A helix lying beside an exposed strand posed a mixed chemical problem: a binder had to satisfy charged side chains and backbone polar groups while also covering hydrocarbon. This site belonged to an acylphosphatase from Bacteroidota, and the binder was a nanobody. All structures and binding outcomes here were predicted by computer, not measured.

Target sequence: MIQSIQLVITGRVQGVFYRASMRDKAEALGASGFVQNREDGSVYAEIEGEAQVLGKLIDWCHAGPAGARVDGVKATHQPAKGYQGFAIRRS

Starting nanobody: QVQLVESGGGLVQAEGSLRLSCLVSGDVNDFGQLGWYRQAPGKQREFVARIGYSGGITYADSVRGRFTISKDNSKKTLYLQMGSLQPEDTAVYYCRLQGDRTYWGQGTQVTVSS

Co-folded model of the target and the binder:
């Protein structure tokens, strides 16, 4: 069953290659969706895939790339949107 | 609100065992990463073990092979089984949840005598 989850990732998470690293991880795991920076300094993402795939991606999000300091990851379930692939979006 | 309550600490002889529990209560909208940290007197709080949302487990090198982290999602409880305890394991042990933000428990004292 495909699940869809919104993520709000807070901390020192912009300017540290978070979005590019997340896309790479999502592609390696086979998750779909997108990631973008927000004006408040957070990273926003929507991720879709099988529950086990998304759980592994969320665990990665709690750590982030080496330059990041993640303070929290807020996950909220949503109806599936049918994303194909994983993209970095602007605003 | 989210609350973390540790229990199971106490005084134990070297080479002994203890099992710590951490009850997670409140309005938790997902299971983030749960973990154990410890702080000995005069030292910084240090990582002990972590179990991720997907069940992936990480241990500090100093406890690998002696400690086992686990969770029971139905009881909202995190566990730390501590074996082969040594005096240097003496510390206050803290439960940590990193979810929408980071939450800490009050800690439980573990004292290992020789």
């Amino acid at each position: 069953m495909i699940q869809s989850i919104q993520l709000v990732i807070t901390g020192r998470v912009q300017g540290v290659f978070y979005r590019a690293s997340m896309r790479d991880k999502a592609e390696a795991l086979g998750a779909s969706g997108f990631v973008q920076n927000r004006e408040d300094g957070s990273v926003y993402a929507e991720i879709e895939g099988e529950a086990q795939v998304l759980g592994k991606l969320i665990d990665w999000c709690h750590a982030g790339p080496a330059g990041a300091r993640v303070d929290g990851v807020k996950a909220t379930h949503q109806p599936a949107k049918g994303y194909q692939g994983f993209a970095i979006r602007r605003s | 609100q989210v609350q973390l309550v540790e229990s199971g600490g106490g005084l134990v002889q070297a080479e002994g065992s203890l099992r710590l529990s951490c009850l997670v209560s409140g309005d938790v909208n997902d299971f983030g990463q749960l973990g154990w940290y410890r702080q000995a007197p005069g030292k910084q709080r240090e990582f002990v073990a972590r179990i991720g949302y997907s069940g992936g487990i990480t241990y500090a090198d100093s406890v690998r092979g002696r400690f086992t982290i686990s969770k029971d999602n139905s009881k909202k409880t995190l566990y730390l089984q501590m074996g082969s305890l040594q005096p240097e394991d003496t510390a206050v042990y803290y439960c940590r949840l990193q979810g929408d933000r980071t939450y800490w428990g009050q800690g439980t004292q573990v004292t290992v005598s020789s």

Numbering ran sequentially along each chain, without an antibody scheme. Every mutation was made in the nanobody, on the best design so far, called the reference.

The first variant combined p.Gln33Arg in CDR1 with p.Gly52Pro in CDR2. Gln33 had rested against target His62, and Gly52 had grazed target Asp59. The variant was predicted to underperform the reference. The new residues kept those contacts, but in CDR3, Gln98 lost its hydrogen bonds to target His62 and Thr102 its bond to the backbone of target Asp71. Either mutation could have unsettled that loop.

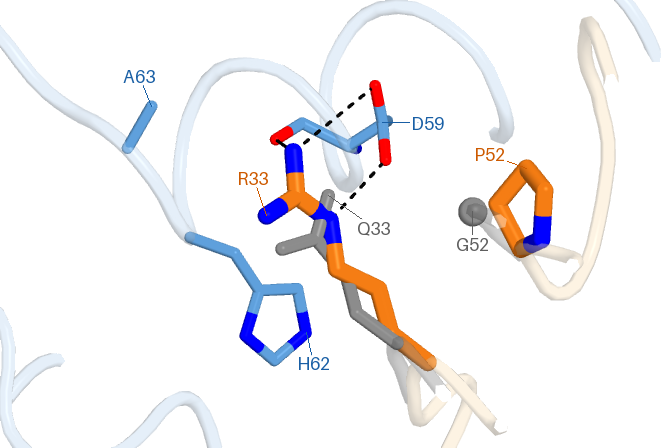
p.Gln33Arg and p.Gly52Pro near target Asp59, His62 and Ala63, with old side chains gray, new ones orange and target residues blue. Here and below, any dashes link polar atoms that lie close in one sampled model; a bond that most other predictions lack is treated as absent in the text.

Next, p.Gly32Glu replaced a CDR1 glycine that only brushed target His62. This variant showed greatly reduced predicted binding, and no reliable pose emerged. A long, charged side chain may have been hard to accommodate there.

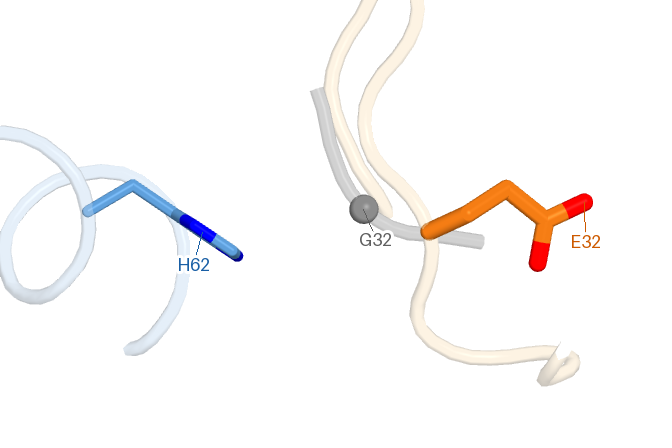
p.Gly32Glu beside target His62.

The mutations p.Ser54Arg and p.Asp100Asn came together. Ser54, in CDR2, had sat against Gly55 and Lys56 of the target helix, hydrogen-bonding to Asp59 through backbone and side chain; Asp100, in CDR3, had leaned on target Lys74. Relative to the reference, the pair made a much poorer predicted binder, with no dependable placement. Both changes removed charge complementarity or added repulsion near a target lysine, so either could have been responsible.

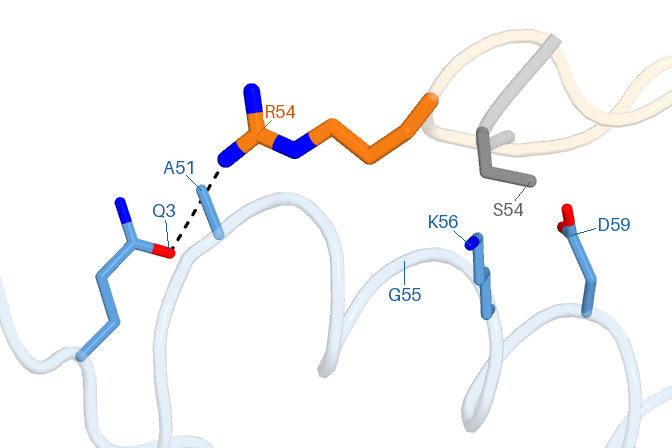
p.Ser54Arg near target Gly55, Lys56 and Asp59.

Another variant paired p.Asp30Trp, at a CDR1 position without lasting target contact, with p.Ser54Lys, at the serine bonded to target Asp59. Adding them was expected to make binding far weaker, and the complex could not be modelled with confidence. Lysine may have fitted poorly where a small hydroxyl had met the helix, though the tryptophan was not ruled out.

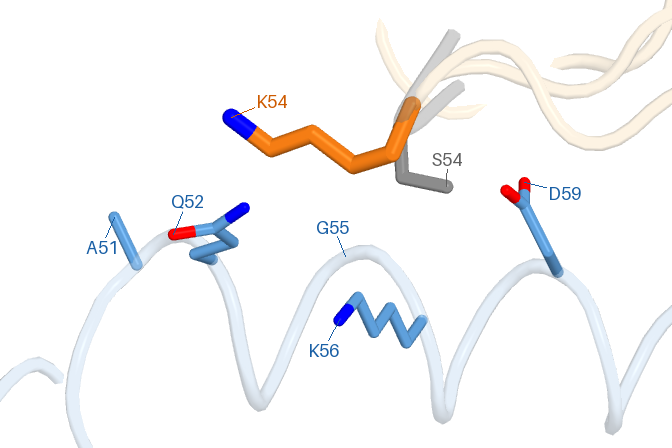
p.Ser54Lys near target Gly55, Lys56 and Asp59.

Then p.Tyr53His accompanied p.Ser54Arg. Tyr53 had covered target Gly55 and, like Ser54, used its backbone to bond to target Asp59. Predicted binding fell far short of the reference, again without a trustworthy pose. The recurring feature was a long cation at position 54, which suggested that the nearby target aspartate could not compensate for its bulk.

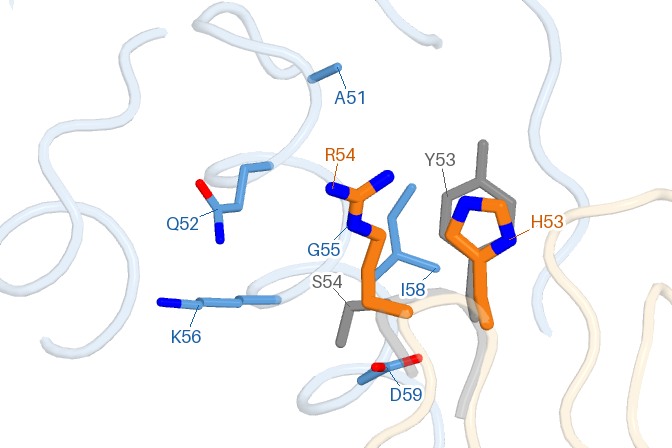
p.Tyr53His and p.Ser54Arg near target Gly55, Lys56, Ile58 and Asp59.

With p.Tyr53Phe and p.Gly99Tyr, the ring over target Gly55 lost its hydroxyl, and a CDR3 glycine paired backbone to backbone with target Val73 gained a ring. The variant showed reduced predicted binding. Tyr99 kept the pairing and reached target Lys74, while Phe53 now lay against target Ile5 and Ile58. However, the backbone bonds from positions 53 and 54 to target Asp59 disappeared, as did that from Gln98 to the target His62 backbone. The new packing apparently did not repay those losses.

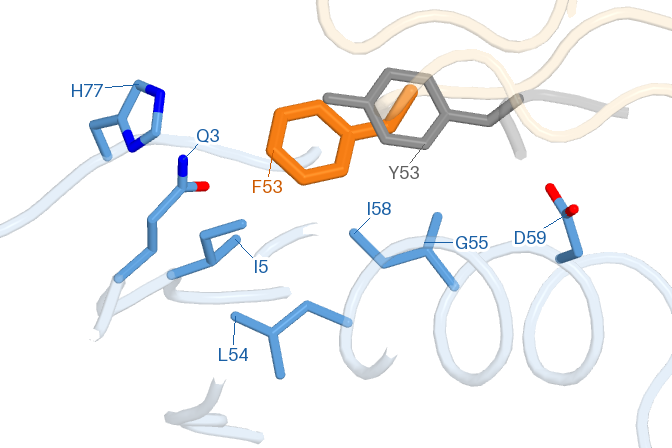
p.Tyr53Phe among target Ile5, Gly55, Ile58 and Asp59.

On its own, p.Gly52Leu enlarged the glycine that skimmed target Asp59. Relative to the reference, it made the nanobody a better predicted binder. Leu52 packed against the aspartate, probably filling empty space beside a residue already held by hydrogen bonds. This variant became the reference.

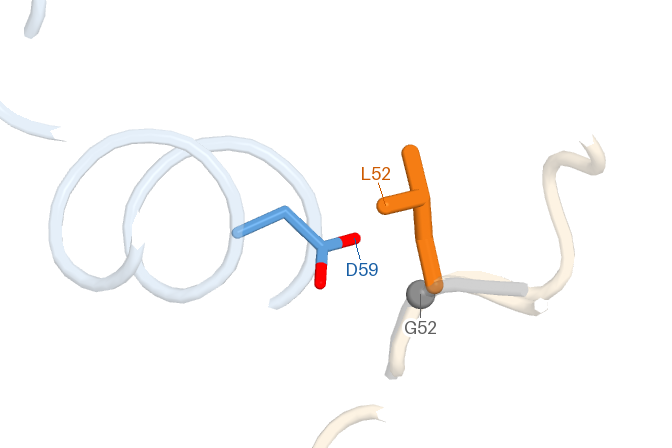
p.Gly52Leu beside target Asp59.

In CDR1, p.Phe31Tyr was combined with p.Gly32Asn. Phe31 had nestled among target Ile5, Ile58, Ala75 and His77, with its backbone bonded to target His62, which Gly32 touched lightly. Adding the pair was expected to make binding tighter. Tyr31 preserved those contacts and added a hydrogen bond to target His77; Asn32 remained peripheral, and Ser54 stopped packing on target Gly55. A hydroxyl meeting the polar rim of a hydrophobic patch was a plausible explanation, although it was never tested alone. Both mutations were carried forward.

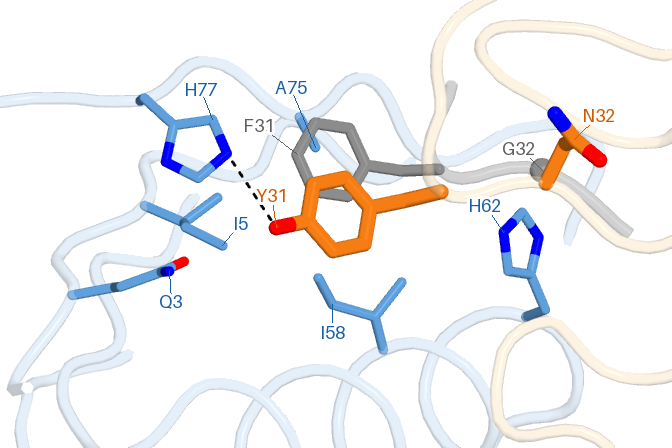
p.Phe31Tyr and p.Gly32Asn near target Ile5, Ile58, His62, Ala75 and His77.

The mutation p.Gln98Arg replaced a glutamine that lay against target His62 and hydrogen-bonded to its backbone and side chain. This variant was predicted to underperform the reference. Arg98 bonded to the backbone of target His62 and Val70 but no longer engaged the histidine ring, which may have suited a compact, neutral amide better.

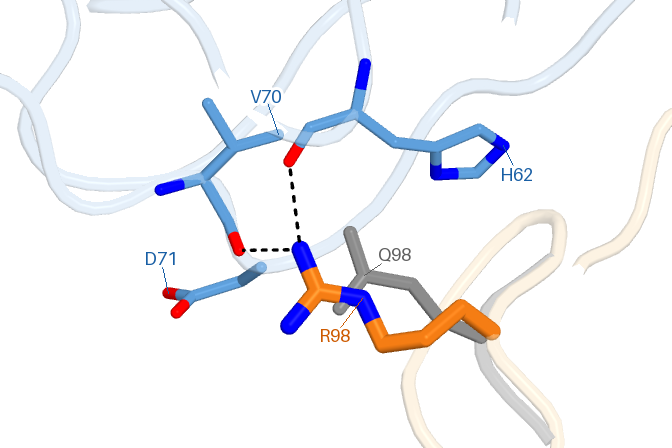
p.Gln98Arg near target His62, Val70 and Asp71.

Next came p.Asn32Leu with p.Gln33Glu. Asn32 had little contact with target His62, whereas Gln33 packed on it and by now also bonded to the backbone and side chain of target Asp59. The variant showed sharply reduced predicted binding and no credible pose. Replacing a hydrogen-bond donor with a carboxylate beside an aspartate was a likely cause, though the leucine may have contributed.

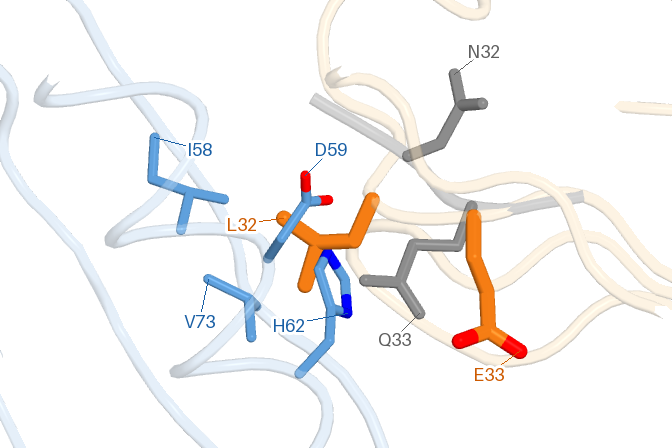
p.Asn32Leu and p.Gln33Glu near target Asp59 and His62, with the variant laid onto the earlier design's pose.

The pair p.Asn29Leu and p.Gly99Asp altered residues facing the target strand: Asn29, in CDR1, had bonded to the Ala75 backbone, and Gly99 to that of Val73. Relative to the reference, the result was a poorer predicted binder. Asp99 kept its backbone pairing and Gln98 gained contact with target Asp71, but Leu29 made no persistent contact. Losing the asparagine's bond plausibly accounted for part of the decline.

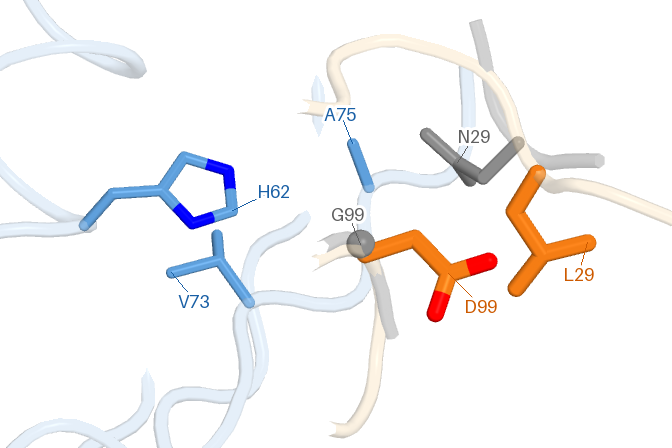
p.Asn29Leu and p.Gly99Asp near target His62, Val73 and Ala75.

Then p.Tyr53Lys was joined to p.Gln98Arg, replacing the ring on target Gly55 and the amide on target His62. Adding both was expected to make binding much weaker, and the pose was uncertain. Since the arginine alone had cost less, the lysine probably added damage, perhaps because a flexible chain covered the flat helix surface poorly.

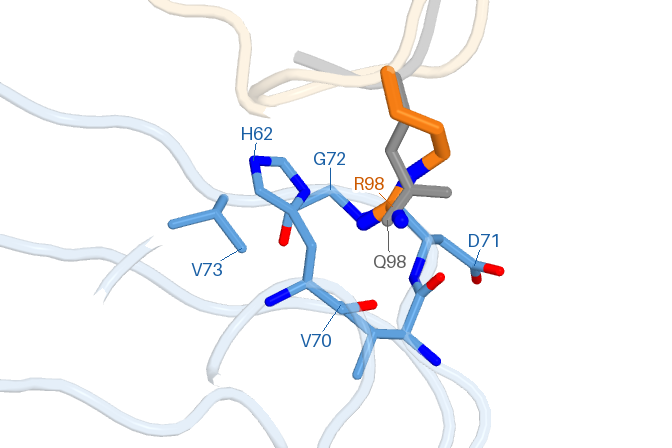
p.Gln98Arg near target His62, Val70 and Asp71, with the variant laid onto the earlier design's pose.

With p.Leu52Ile and p.Gly99Val, branching close to the backbone was introduced at the residues touching target Asp59 and Val73, respectively. Predicted binding fell below that of the reference. Both contacts survived, and Gln98 picked up target Asp71, so the contacts did not explain the loss.

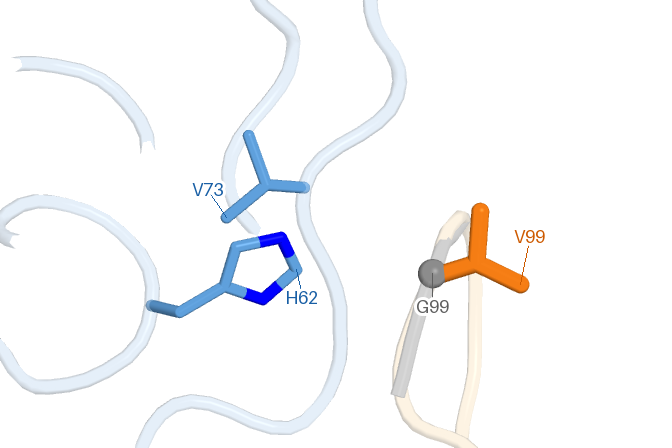
p.Gly99Val near target His62 and Val73.

The next variant carried p.Ser54Thr, at the serine bonded to target Asp59, and p.Arg96Lys, at a CDR3 position with no sustained target contact. It showed improved predicted binding. Thr54 retained the hydrogen bonds and packed against target Gly55, Lys56 and Asp59, while Gln98 gained contact with target Asp71 and a bond to the target Val70 backbone. Lys96 stayed clear of the target. Threonine's methyl probably improved the fit without sacrificing the hydroxyl, though an indirect effect of the lysine remained possible. This became the reference.

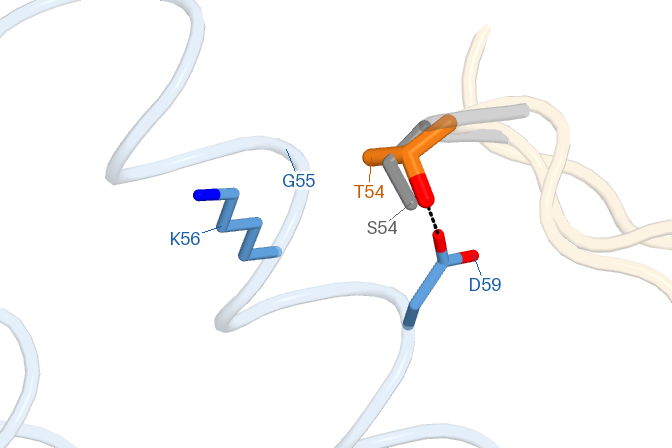
p.Ser54Thr against target Gly55, Lys56 and Asp59.

The single mutation p.Thr58Asp changed a CDR2 residue that had no regular contact with the target. Relative to the reference, it made a far poorer predicted binder. Asp58 did not engage the target either, leaving the result unexplained by contacts; an effect on loop conformation or overall charge was conceivable.

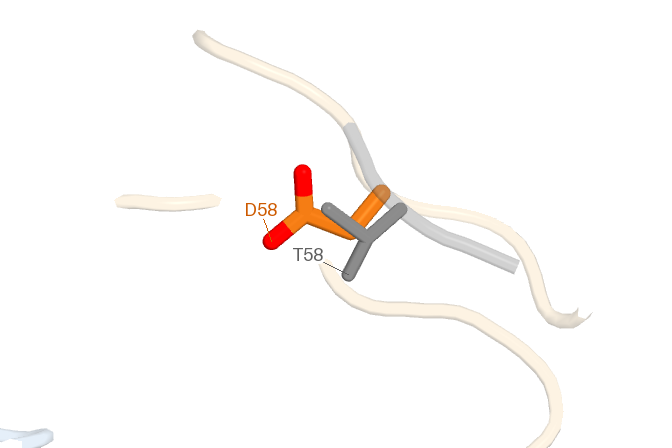
p.Thr58Asp, with no target residue close enough to be drawn.

Together, p.Gln33Val and p.Gln98Glu replaced the glutamines flanking target His62, the former bonded to target Asp59 and the latter to target His62 and Val70. Adding them was expected to weaken binding greatly. The pose shifted: Val33 lost the bonds to target Asp59, and Glu98 bonded to the target Val73 backbone and formed a salt bridge with target Lys74. Tyr31 lost its hold on target His62 and Ala75 and its bond to target His77, reaching target Gln3, Leu54 and Gly55 instead. The salt bridge apparently could not offset this rearrangement.

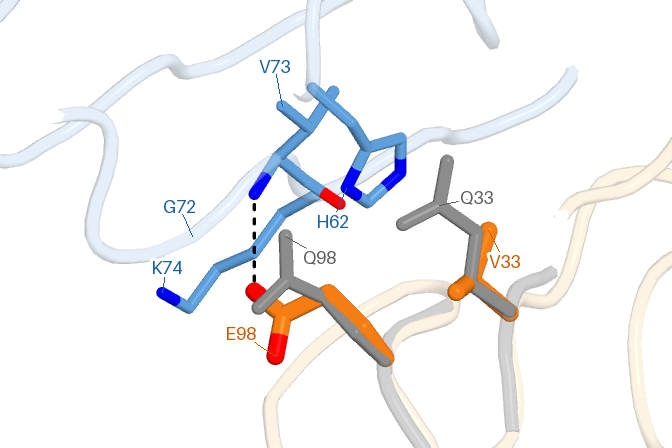
p.Gln33Val and p.Gln98Glu near target His62, Gly72, Val73 and Lys74, with the old binder laid onto the new pose.

With p.Tyr31Gln, an amide replaced the ring seated among target Ile5, Ile58, Ala75 and His77. The variant was predicted to underperform the reference by a wide margin. Gln31 kept only the backbone bond to target His62 and contact with target Ala75, while Asn29 and Gln98 lost their bonds to the target Ala75 and Val70 backbones. The ring thus appeared to anchor the wider interface.

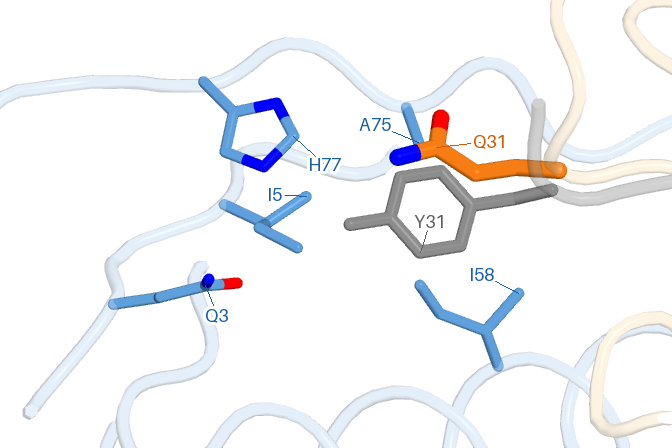
p.Tyr31Gln near target Ile5, Ile58, Ala75 and His77.

The mutation p.Gln33Ala shortened the side chain bridging target Asp59 and His62. This variant showed reduced predicted binding. Ala33 scarcely reached the histidine and made no bonds to the aspartate, and Gln98 let go of target Val70. The glutamine's reach and polar tip both seemed useful.

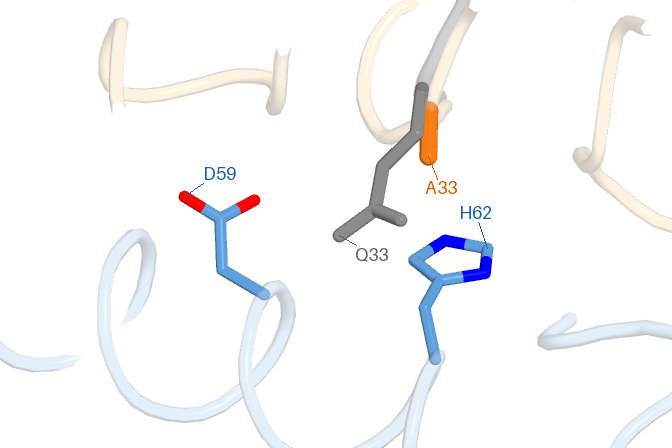
p.Gln33Ala near target Asp59 and His62.

The pair p.Leu52Lys and p.Gln98Tyr changed the leucine on target Asp59 and the glutamine contacting target His62, Val70 and Asp71. Relative to the reference, it made a roughly equivalent predicted binder and was not adopted. Lys52 still packed on the aspartate, but Tyr98 merely grazed the histidine. Favorable charge at position 52 might have balanced the lost hydrogen bonds, although no salt bridge appeared.

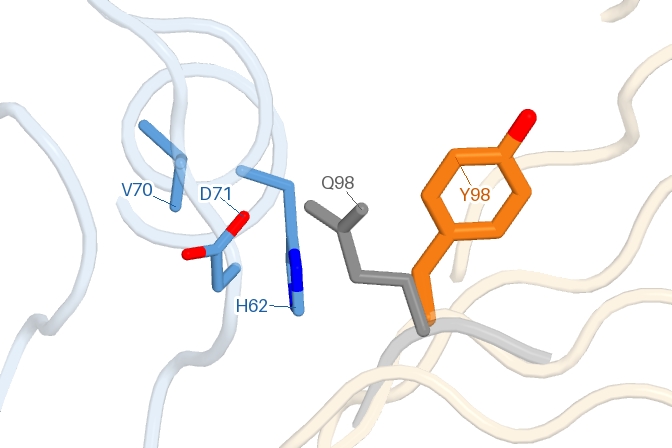
p.Gln98Tyr near target His62, Val70 and Asp71.

The best design therefore carried p.Phe31Tyr, p.Gly32Asn, p.Gly52Leu, p.Ser54Thr and p.Arg96Lys. It was predicted to bind far better than the starting nanobody, with a confidently modelled interface.

Final nanobody: QVQLVESGGGLVQAEGSLRLSCLVSGDVNDYNQLGWYRQAPGKQREFVARILYTGGITYADSVRGRFTISKDNSKKTLYLQMGSLQPEDTAVYYCKLQGDRTYWGQGTQVTVSS

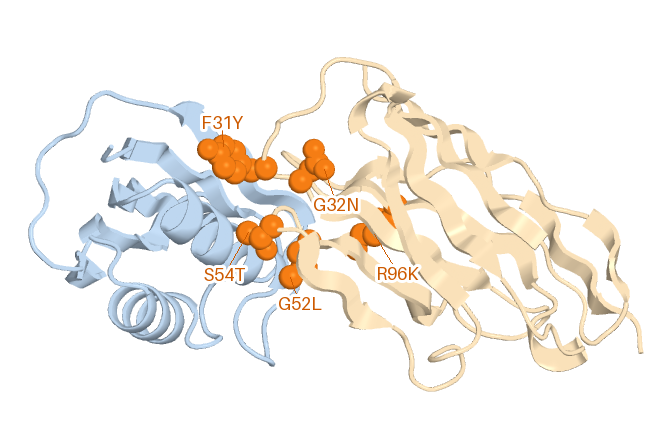
The final complex, with the target pale blue, the binder pale orange and side chains that differ from the start shown as orange spheres.

Overall, the predictions favored an aromatic anchor surrounded by neutral hydrogen-bonding groups. Binder position 31 needed a ring, with tyrosine covering target Ile5, Ile58 and Ala75 and bonding to His77. Around target Asp59, they favored glutamine at binder position 33, leucine's packing at 52, tyrosine at 53 and a small hydroxyl side chain at 54. Glutamine at 98 suited target His62, though tyrosine was tolerated alongside Lys52. Along the target strand, the binder's Asn29, Gly99 and Thr102 bonded to backbone, and its Asp100 rested on target Lys74.

The predictions disfavored glutamate at binder position 32, aspartate at 58, arginine at 98, and removal of the ring at 31 or the amide at 33. Long cations at 53 or 54 and any side chain tried at 99 also fared poorly, although these were tested only alongside other mutations.